# Mutating a minibinder against a DUF1311 domain-containing protein

The target, a DUF1311 domain-containing protein from Rhodobacterales: MTIRTATCAALLLCGLTAPQAQAASADLSLDALIDCARGPASSGVMCISEALEPCDAVVPETPAVAALCYQEARQSFEADFPAALDAVEAKEGEATGAEARIVVRYEVLTRALLCDRDTELLALKGGTEGEITRQKARCMTLVTGDTWLRLRLTTAPRPKP

The starting binder: GYIIQIERMPNHGIIDALVEKPEIGIFMMIRFMKKSLIIEVALKDPKGKIYGKIFELKDPSVFDLDDEELKEKLEETIDEVVEVYVEEVVNN

Structure prediction before any mutation:
């Protein structure tokens, strides 16, 4: 054990503000999001955006709290991607499943570039690091969630006509 | 150990470390901000409350580390960071 390691940790904790606590959770029901998106007047992005209201409500003074809230929601979508992609493979075969994995990966990457563009625009308008990171976290959660939702909707049986 | 994911926004001088230890219910974001020289920590405790606190970033050389170097540094110190953070939050 080295004292230099403990000293570095102590230096990270030289606080500038008092700790503040907030209850913030975007506990998502993935089935509820699918049901919302199947509605005739709804879009997947709108459904996810509404589910993120608890993260949106975090006060502006603690943007990392909001970002953590968005990250947890994003992780819920990411955790279900393998099952969603397995459903494609089961329905359509190994080759189509492999194609879907590639297509989904690039869809998220290309749409994430718009999130990066928006952070640069916010920085030009004088956005703080906290505002920029909060906006980026929300944007990435929407991109990830929308991609996930569209994948689930295309692979589930839809007796909708 | 800890599950650590590093996300970077190099155009803005920002590093986020997402840190998890599920066996004790800890989920944490450690954010390094180069322009403001700030570290912001958000920690979700096992009861689901999220705490936020801002610290001074005294050594910006953290931005010169690659992801594996940063993860190693965080793994060496994160138990101490969590203990000090929880003691400061709980006792104040």
């Amino acid at each position: 054990m080295t004292i230099r390691t403990a000293t570095c940790a102590a230096l990270l904790l030289c606080g500038l503000t008092a700790p503040q606590a907030q209850a913030a959770s975007a506990d998502l029901s993935l089935d509820a999001l699918i049901d919302c998106a199947r509605g005739p007047a709804s879009s997947g992005v709108m459904c996810i955006s509404e589910a993120l209201e608890p993260c949106d409500a975090v006060v502006p003074e603690t943007p990392a709290v909001a970002a953590l809230c968005y990250q947890e929601a994003r992780q819920s979508f990411e955790a279900d991607f393998p099952a969603a992609l397995d459903a494609v493979e089961a329905k359509e075969g190994e080759a189509t499943g492999a194609e879907a994995r590639i297509v989904v990966r690039y869809e998220v990457l290309t749409r994430a570039l718009l999130c990066d563009r928006d952070t640069e625009l916010l920085a030009l308008k004088g956005g703080t690091e906290g505002e920029i990171t909060r906006q980026k976290a929300r944007c990435m959660t929407l991109v990830t969630g929308d991609t996930w939702l569209r994948l689930r909707l295309t692979t589930a049986p839809r007796p909708k006509p | 150990g800890y599950i650590i994911q590093i996300e970077r926004m190099p155009n803005h001088g920002i590093i986020d470390a997402l840190v998890e230890k599920p066996e004790i219910g800890i989920f944490m974001m450690i954010r390094f901000m180069k322009k403001s020289l700030i570290i912001e920590v958000a920690l979700k405790d096992p009861k689901g409350k999220i705490y936020g606190k801002i610290f001074e970033l005294k050594d910006p050389s953290v931005f010169d580390l690659d992801d594996e170097e940063l993860k190693e540094k965080l793994e060496e110190t994160i138990d101490e960071v969590v203990e000090v953070y929880v003691e400061e939050v709980v006792n104040n």

All structures and binding effects here are computed, not measured.

## 1. L18E and E80K

Are the binder mutations L18E and E80K favourable or unfavourable for binding?

Prediction: Neither; they look neutral, so the starting binder remains the working design. On strand 2, Leu18 rests against target Gln71, which glutamate only grazes. Lys80, on helix 2, adds little. The binder shifts, trading contacts at target Thr119 and Ala67 for others at target Leu12, Leu13 and Cys14.

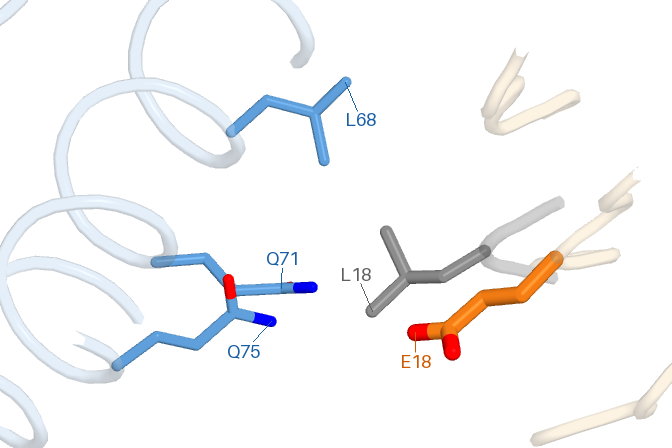
L18E near target Leu68, Gln71 and Gln75, with the old side chain gray, the new orange and target residues blue. In every panel, a dashed line is a polar contact in that particular model; only those that persist from model to model count as bonds in the text.

## 2. L18R and K44E

Does the L18R/K44E mutant bind more tightly than the working design?

Prediction: No; binding is weaker. Arg18 hydrogen-bonds to target Gln71, but strand 4 exchanges Lys44's salt bridge with target Glu72 for two neighbouring negative charges. Repulsion plausibly contributes, and the shifted binder loses contacts with target Thr119.

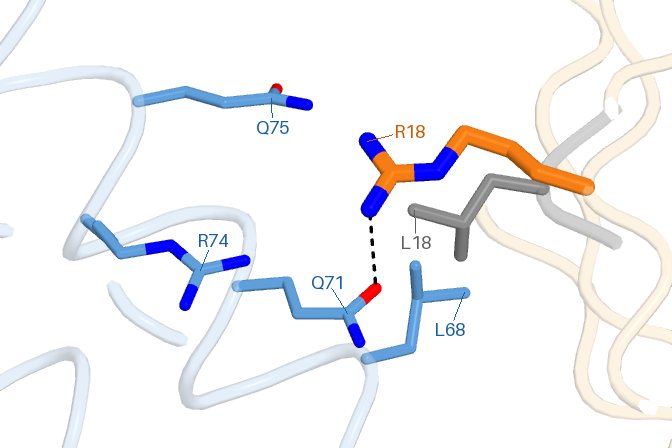
L18R near target Leu68, Gln71, Arg74 and Gln75.

## 3. D16V and G52A

Is the D16V/G52A mutant worse at binding than the working design?

Prediction: No, it's better, and it becomes the working design. Binder position 16 makes no lasting contact either way. On strand 5, Gly52 only skims the target, whereas Ala52 forms a backbone hydrogen bond with target Gln20. Alanine may steady the strand, though neither mutation is tested alone.

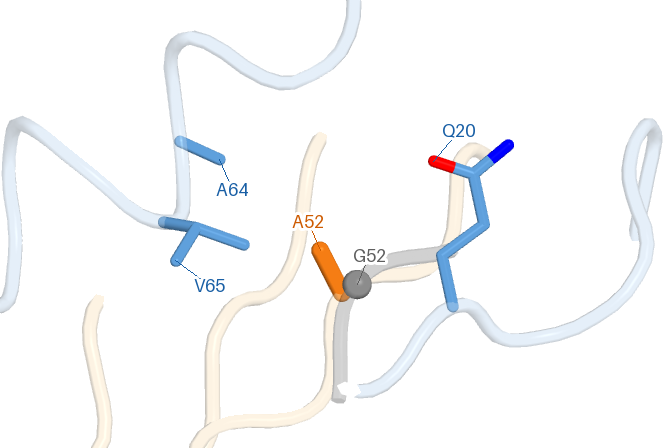
G52A near target Gln20, Ala64 and Val65.

## 4. E7R and L18K

Do E7R and L18K help or hurt binding?

Prediction: They hurt badly, leaving no reliable placement for the binder. Glu7, on strand 1, forms a salt bridge with target Arg74, and Leu18 contacts target Gln71. Two new positive charges near that arginine may repel it.

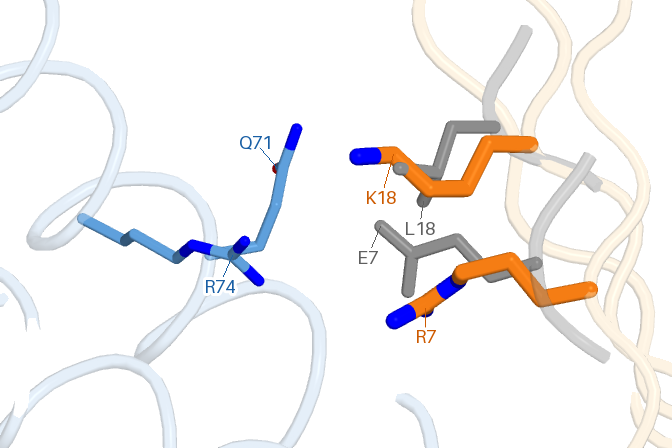
E7R and L18K near target Gln71 and Arg74.

## 5. M9L and E20R

Does the M9L/E20R mutant hold the target more tightly?

Prediction: No; binding is weaker. On strand 1, Met9 reaches target Thr119 and Lys136, while branched leucine keeps only Lys136. On strand 2, arginine forfeits Glu20's hydrogen bond to target Gln75. Either loss could matter.

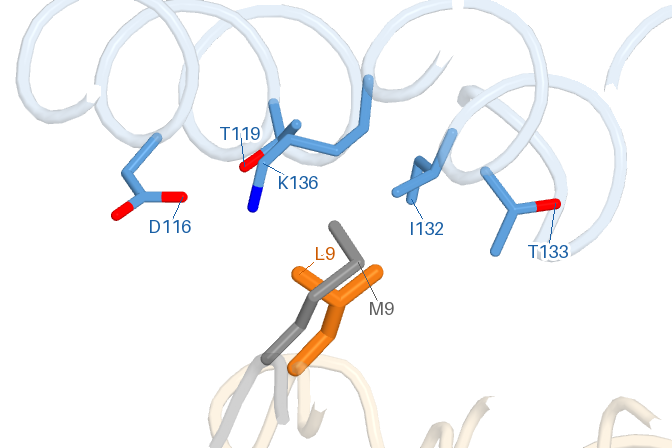
M9L near target Thr119, Ile132 and Lys136.

## 6. M9W and E80I

Is the M9W/E80I mutant a worse binder?

Prediction: Yes, much worse. Trp9 keeps target Lys136 but exchanges Thr119 for Thr133, and binder position 80 stays uninvolved. Binder Ile14, Arg31 and Lys34 all lose contacts, suggesting that the bulky ring disturbs the fit.

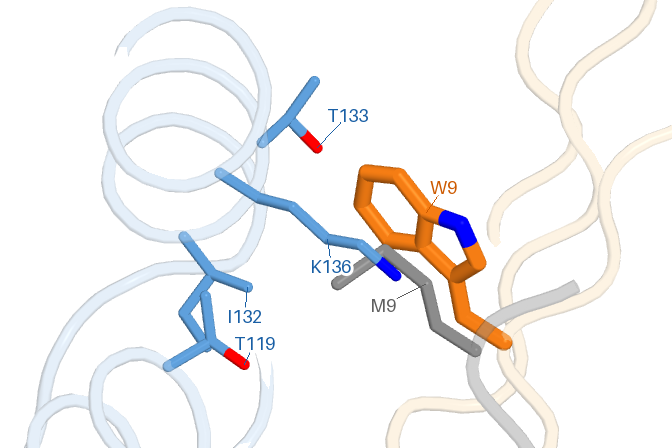
M9W near target Thr119, Thr133 and Lys136.

## 7. K35R and E40Y

Are K35R and E40Y favourable or unfavourable?

Prediction: Strongly unfavourable, with no dependable complex emerging. Loop residue Lys35 holds target Glu129 through a backbone hydrogen bond, which arginine could in principle retain. Glu40, on strand 4, lies against target Ala64, where tyrosine may lack room.

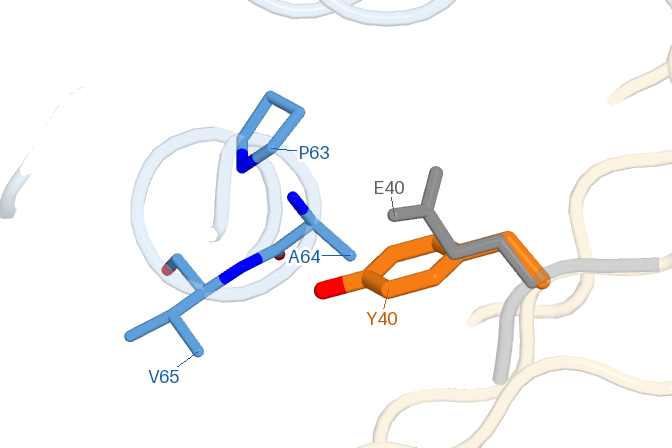
E40Y, overlaid on the earlier pose, near target Pro63, Ala64 and Val65.

## 8. M9W and N11R

Does the M9W/N11R mutant bind more tightly than the working design?

Prediction: No; binding is far weaker and its geometry uncertain. Loop residue Asn11 hydrogen-bonds to target Glu120, so arginine might seem a good charge match. Yet this second Trp9 mutant also fares poorly, again implicating the ring.

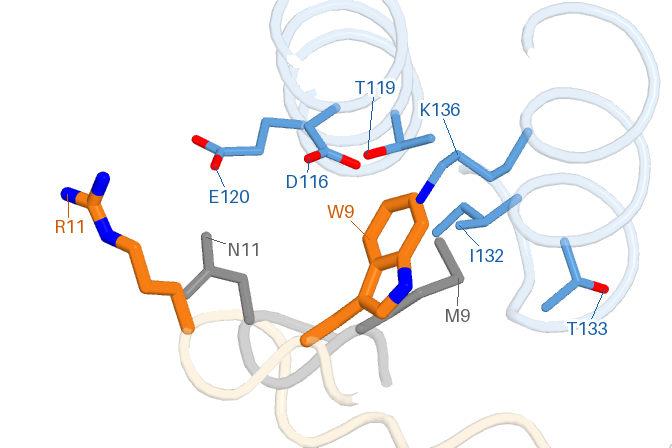
M9W and N11R, overlaid on the earlier pose, near target Thr119, Glu120 and Lys136.

## 9. E40D and I50V

Is the E40D/I50V mutant worse at binding?

Prediction: No, it's better, and both mutations carry forward. Asp40 only brushes target Ala64. On strand 5, Val50 retains target Val65 and Leu68 but loses Ala24, Cys69 and the backbone bond to Gln22. These thinner contacts do not explain the gain.

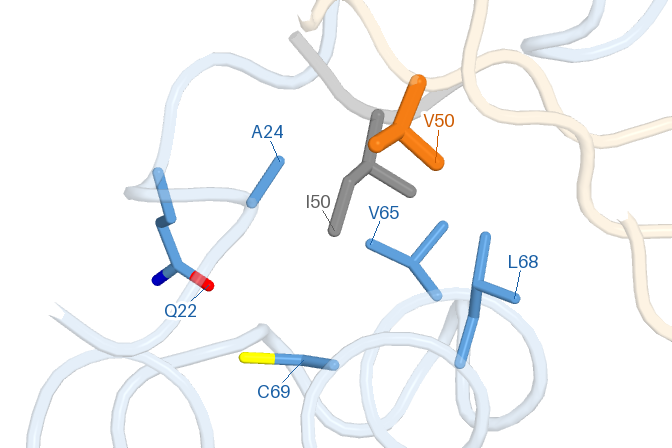
I50V near target Gln22, Ala24, Val65, Leu68 and Cys69.

## 10. M33N and K44S

Do M33N and K44S help or hurt binding?

Prediction: They hurt greatly, and the binder finds no convincing position. Met33, on strand 3, leans on target Glu129. Lys44 bonds to target Ser25 and Glu72, and short, uncharged serine cannot replace its salt bridge, a likely cost.

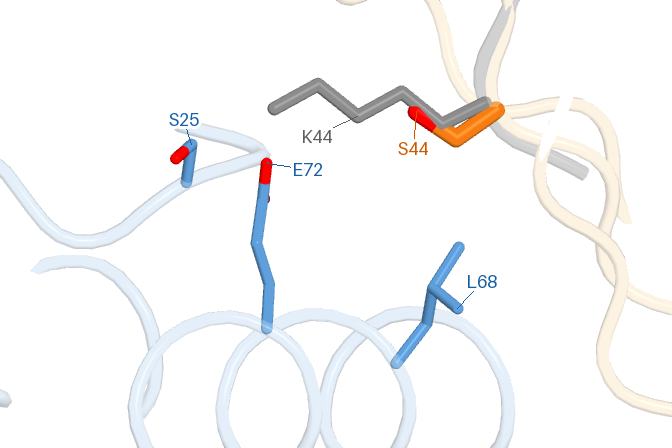
K44S, overlaid on the earlier pose, near target Ser25, Leu68 and Glu72.

## 11. M9N and V50Q

Does the M9N/V50Q mutant grip the target more tightly?

Prediction: No; binding is far weaker, with no trustworthy arrangement. Polar amides replace Met9, beside target Thr119 and Lys136, and Val50, against target Val65 and Leu68. Both sites probably prefer nonpolar contact.

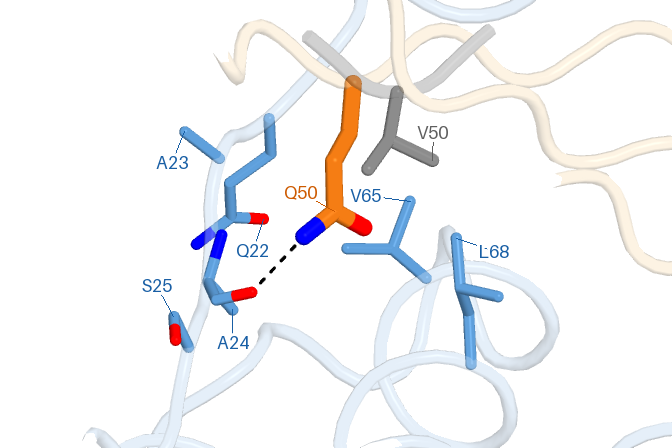
V50Q near target Gln22, Val65 and Leu68.

## 12. I14A and F55H

Is the I14A/F55H mutant worse than the working design?

Prediction: Yes, far worse, and its placement is unresolved. Ile14, on strand 2, meets target Glu129 and Thr133, while Phe55, on strand 5, meets target Leu12. Both mutations remove hydrophobic surface, which could loosen the interface or the fold.

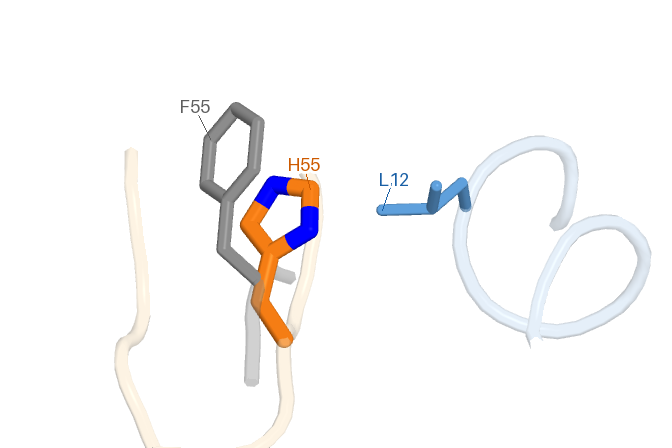
F55H, overlaid on the earlier pose, near target Leu12.

## 13. K44L and Y51F

Are K44L and Y51F favourable or unfavourable?

Prediction: Very unfavourable, with no clear docking. Tyr51, on strand 5, has no persistent target contact here. Leucine cannot reproduce Lys44's bonds to target Ser25 and Glu72, so its positive charge again looks important.

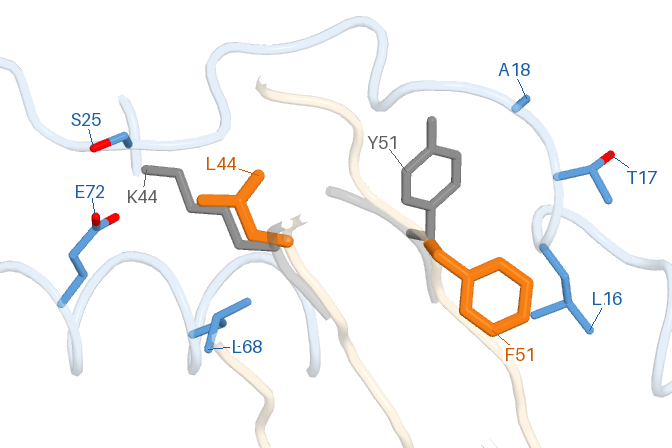
K44L and Y51F, overlaid on the earlier pose, near target Leu16, Ser25 and Glu72.

## 14. F27K and M33G

Does the F27K/M33G mutant bind more tightly than the working design?

Prediction: Yes, much more tightly, and it becomes the working design. On strand 3, Phe27 covers target Leu68, Glu72 and Gln75; lysine instead forms a salt bridge with Glu72. Gly33 gives up most of methionine's contact with target Glu129. The binder shifts, bringing its Ile14 onto target Ile132 and its Arg31 onto target Glu129, at the cost of some contact with Thr133. Charge pairing and extra room may both help.

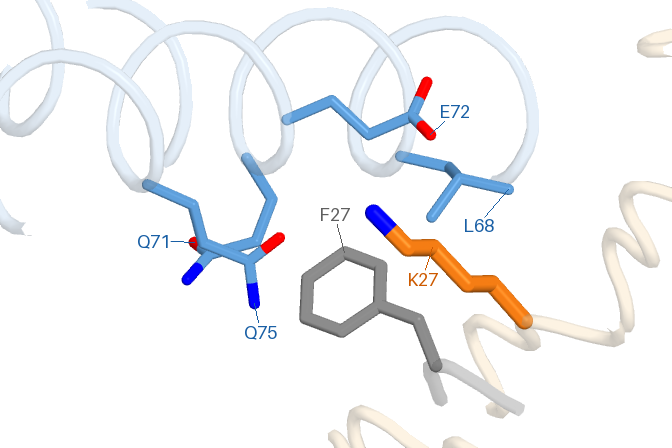
F27K near target Leu68, Gln71, Glu72 and Gln75.

## 15. E7D and E88Y

Is the E7D/E88Y mutant a worse binder?

Prediction: No, they're comparable, and the working design stays. Neither Glu7 nor Glu88, on helix 2, now contacts the target consistently. Asp7 adds nothing, and Tyr88 merely grazes target Leu16 and Pro19. The binder shifts, shedding contacts with target Leu68 and Glu129.

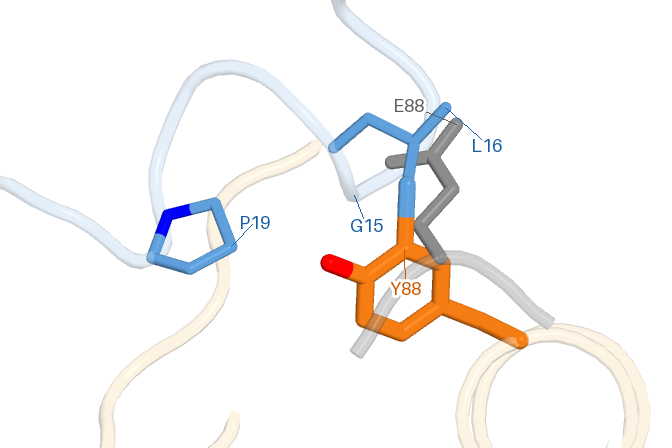
E88Y near target Gly15, Leu16 and Pro19.

## 16. K35N and I54V

Do K35N and I54V help or hurt binding?

Prediction: Neither, so they are not kept. Asn35 preserves the bond to target Glu129, which uses the binder's backbone rather than its side chain. Position 54, on strand 5, has no stable target contact with either residue.

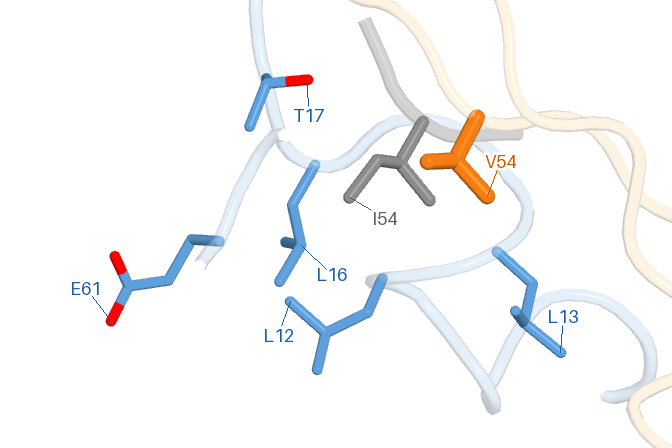
I54V near target Leu12, Leu13 and Leu16.

## What the target wants

The best design is mutant 14, carrying D16V, F27K, M33G, E40D, I50V and G52A, and it is predicted to bind far better than the start: GYIIQIERMPNHGIIVALVEKPEIGIKMMIRFGKKSLIIDVALKDPKGKVYAKIFELKDPSVFDLDDEELKEKLEETIDEVVEVYVEEVVNN

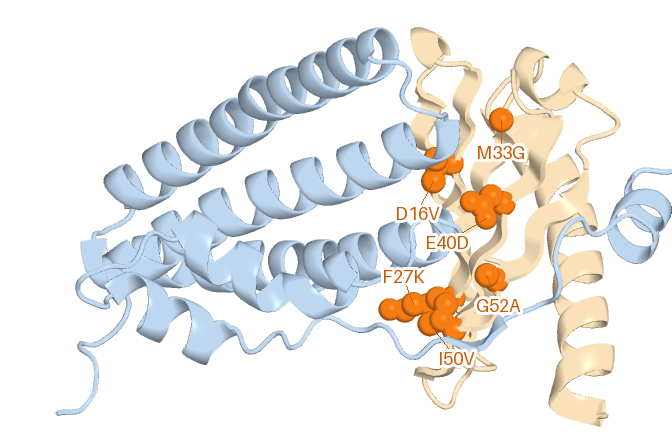
The final complex, with the target pale blue, the binder pale orange and mutated side chains as orange spheres.

The predictions favor positive charge facing the target's acids: binder Lys27 and Lys44 at Glu72, and Arg31 at Glu129, which also bonds to the backbone of binder residues 34 to 36. Binder Asn11, His12 and Glu20 hydrogen-bond to target Glu120, Thr119 and Gln75, respectively.

They also favor modest nonpolar side chains: binder Met9 and Ile14 around target Ile132, and binder Met29, Ala42 and Val50 over target Ala64, Val65 and Leu68. In this design, Val50 also forms the backbone bond to target Gln22. Small residues appear to suit binder positions 33, 40 and 52, as glycine, aspartate and alanine.

Because mutations come in pairs, individual blame remains an inference. Still, the predictions argue against replacing binder Met9 or Lys44, trimming Ile14, or placing positive charge at 18, a bulky ring at 40 or a polar side chain at 50.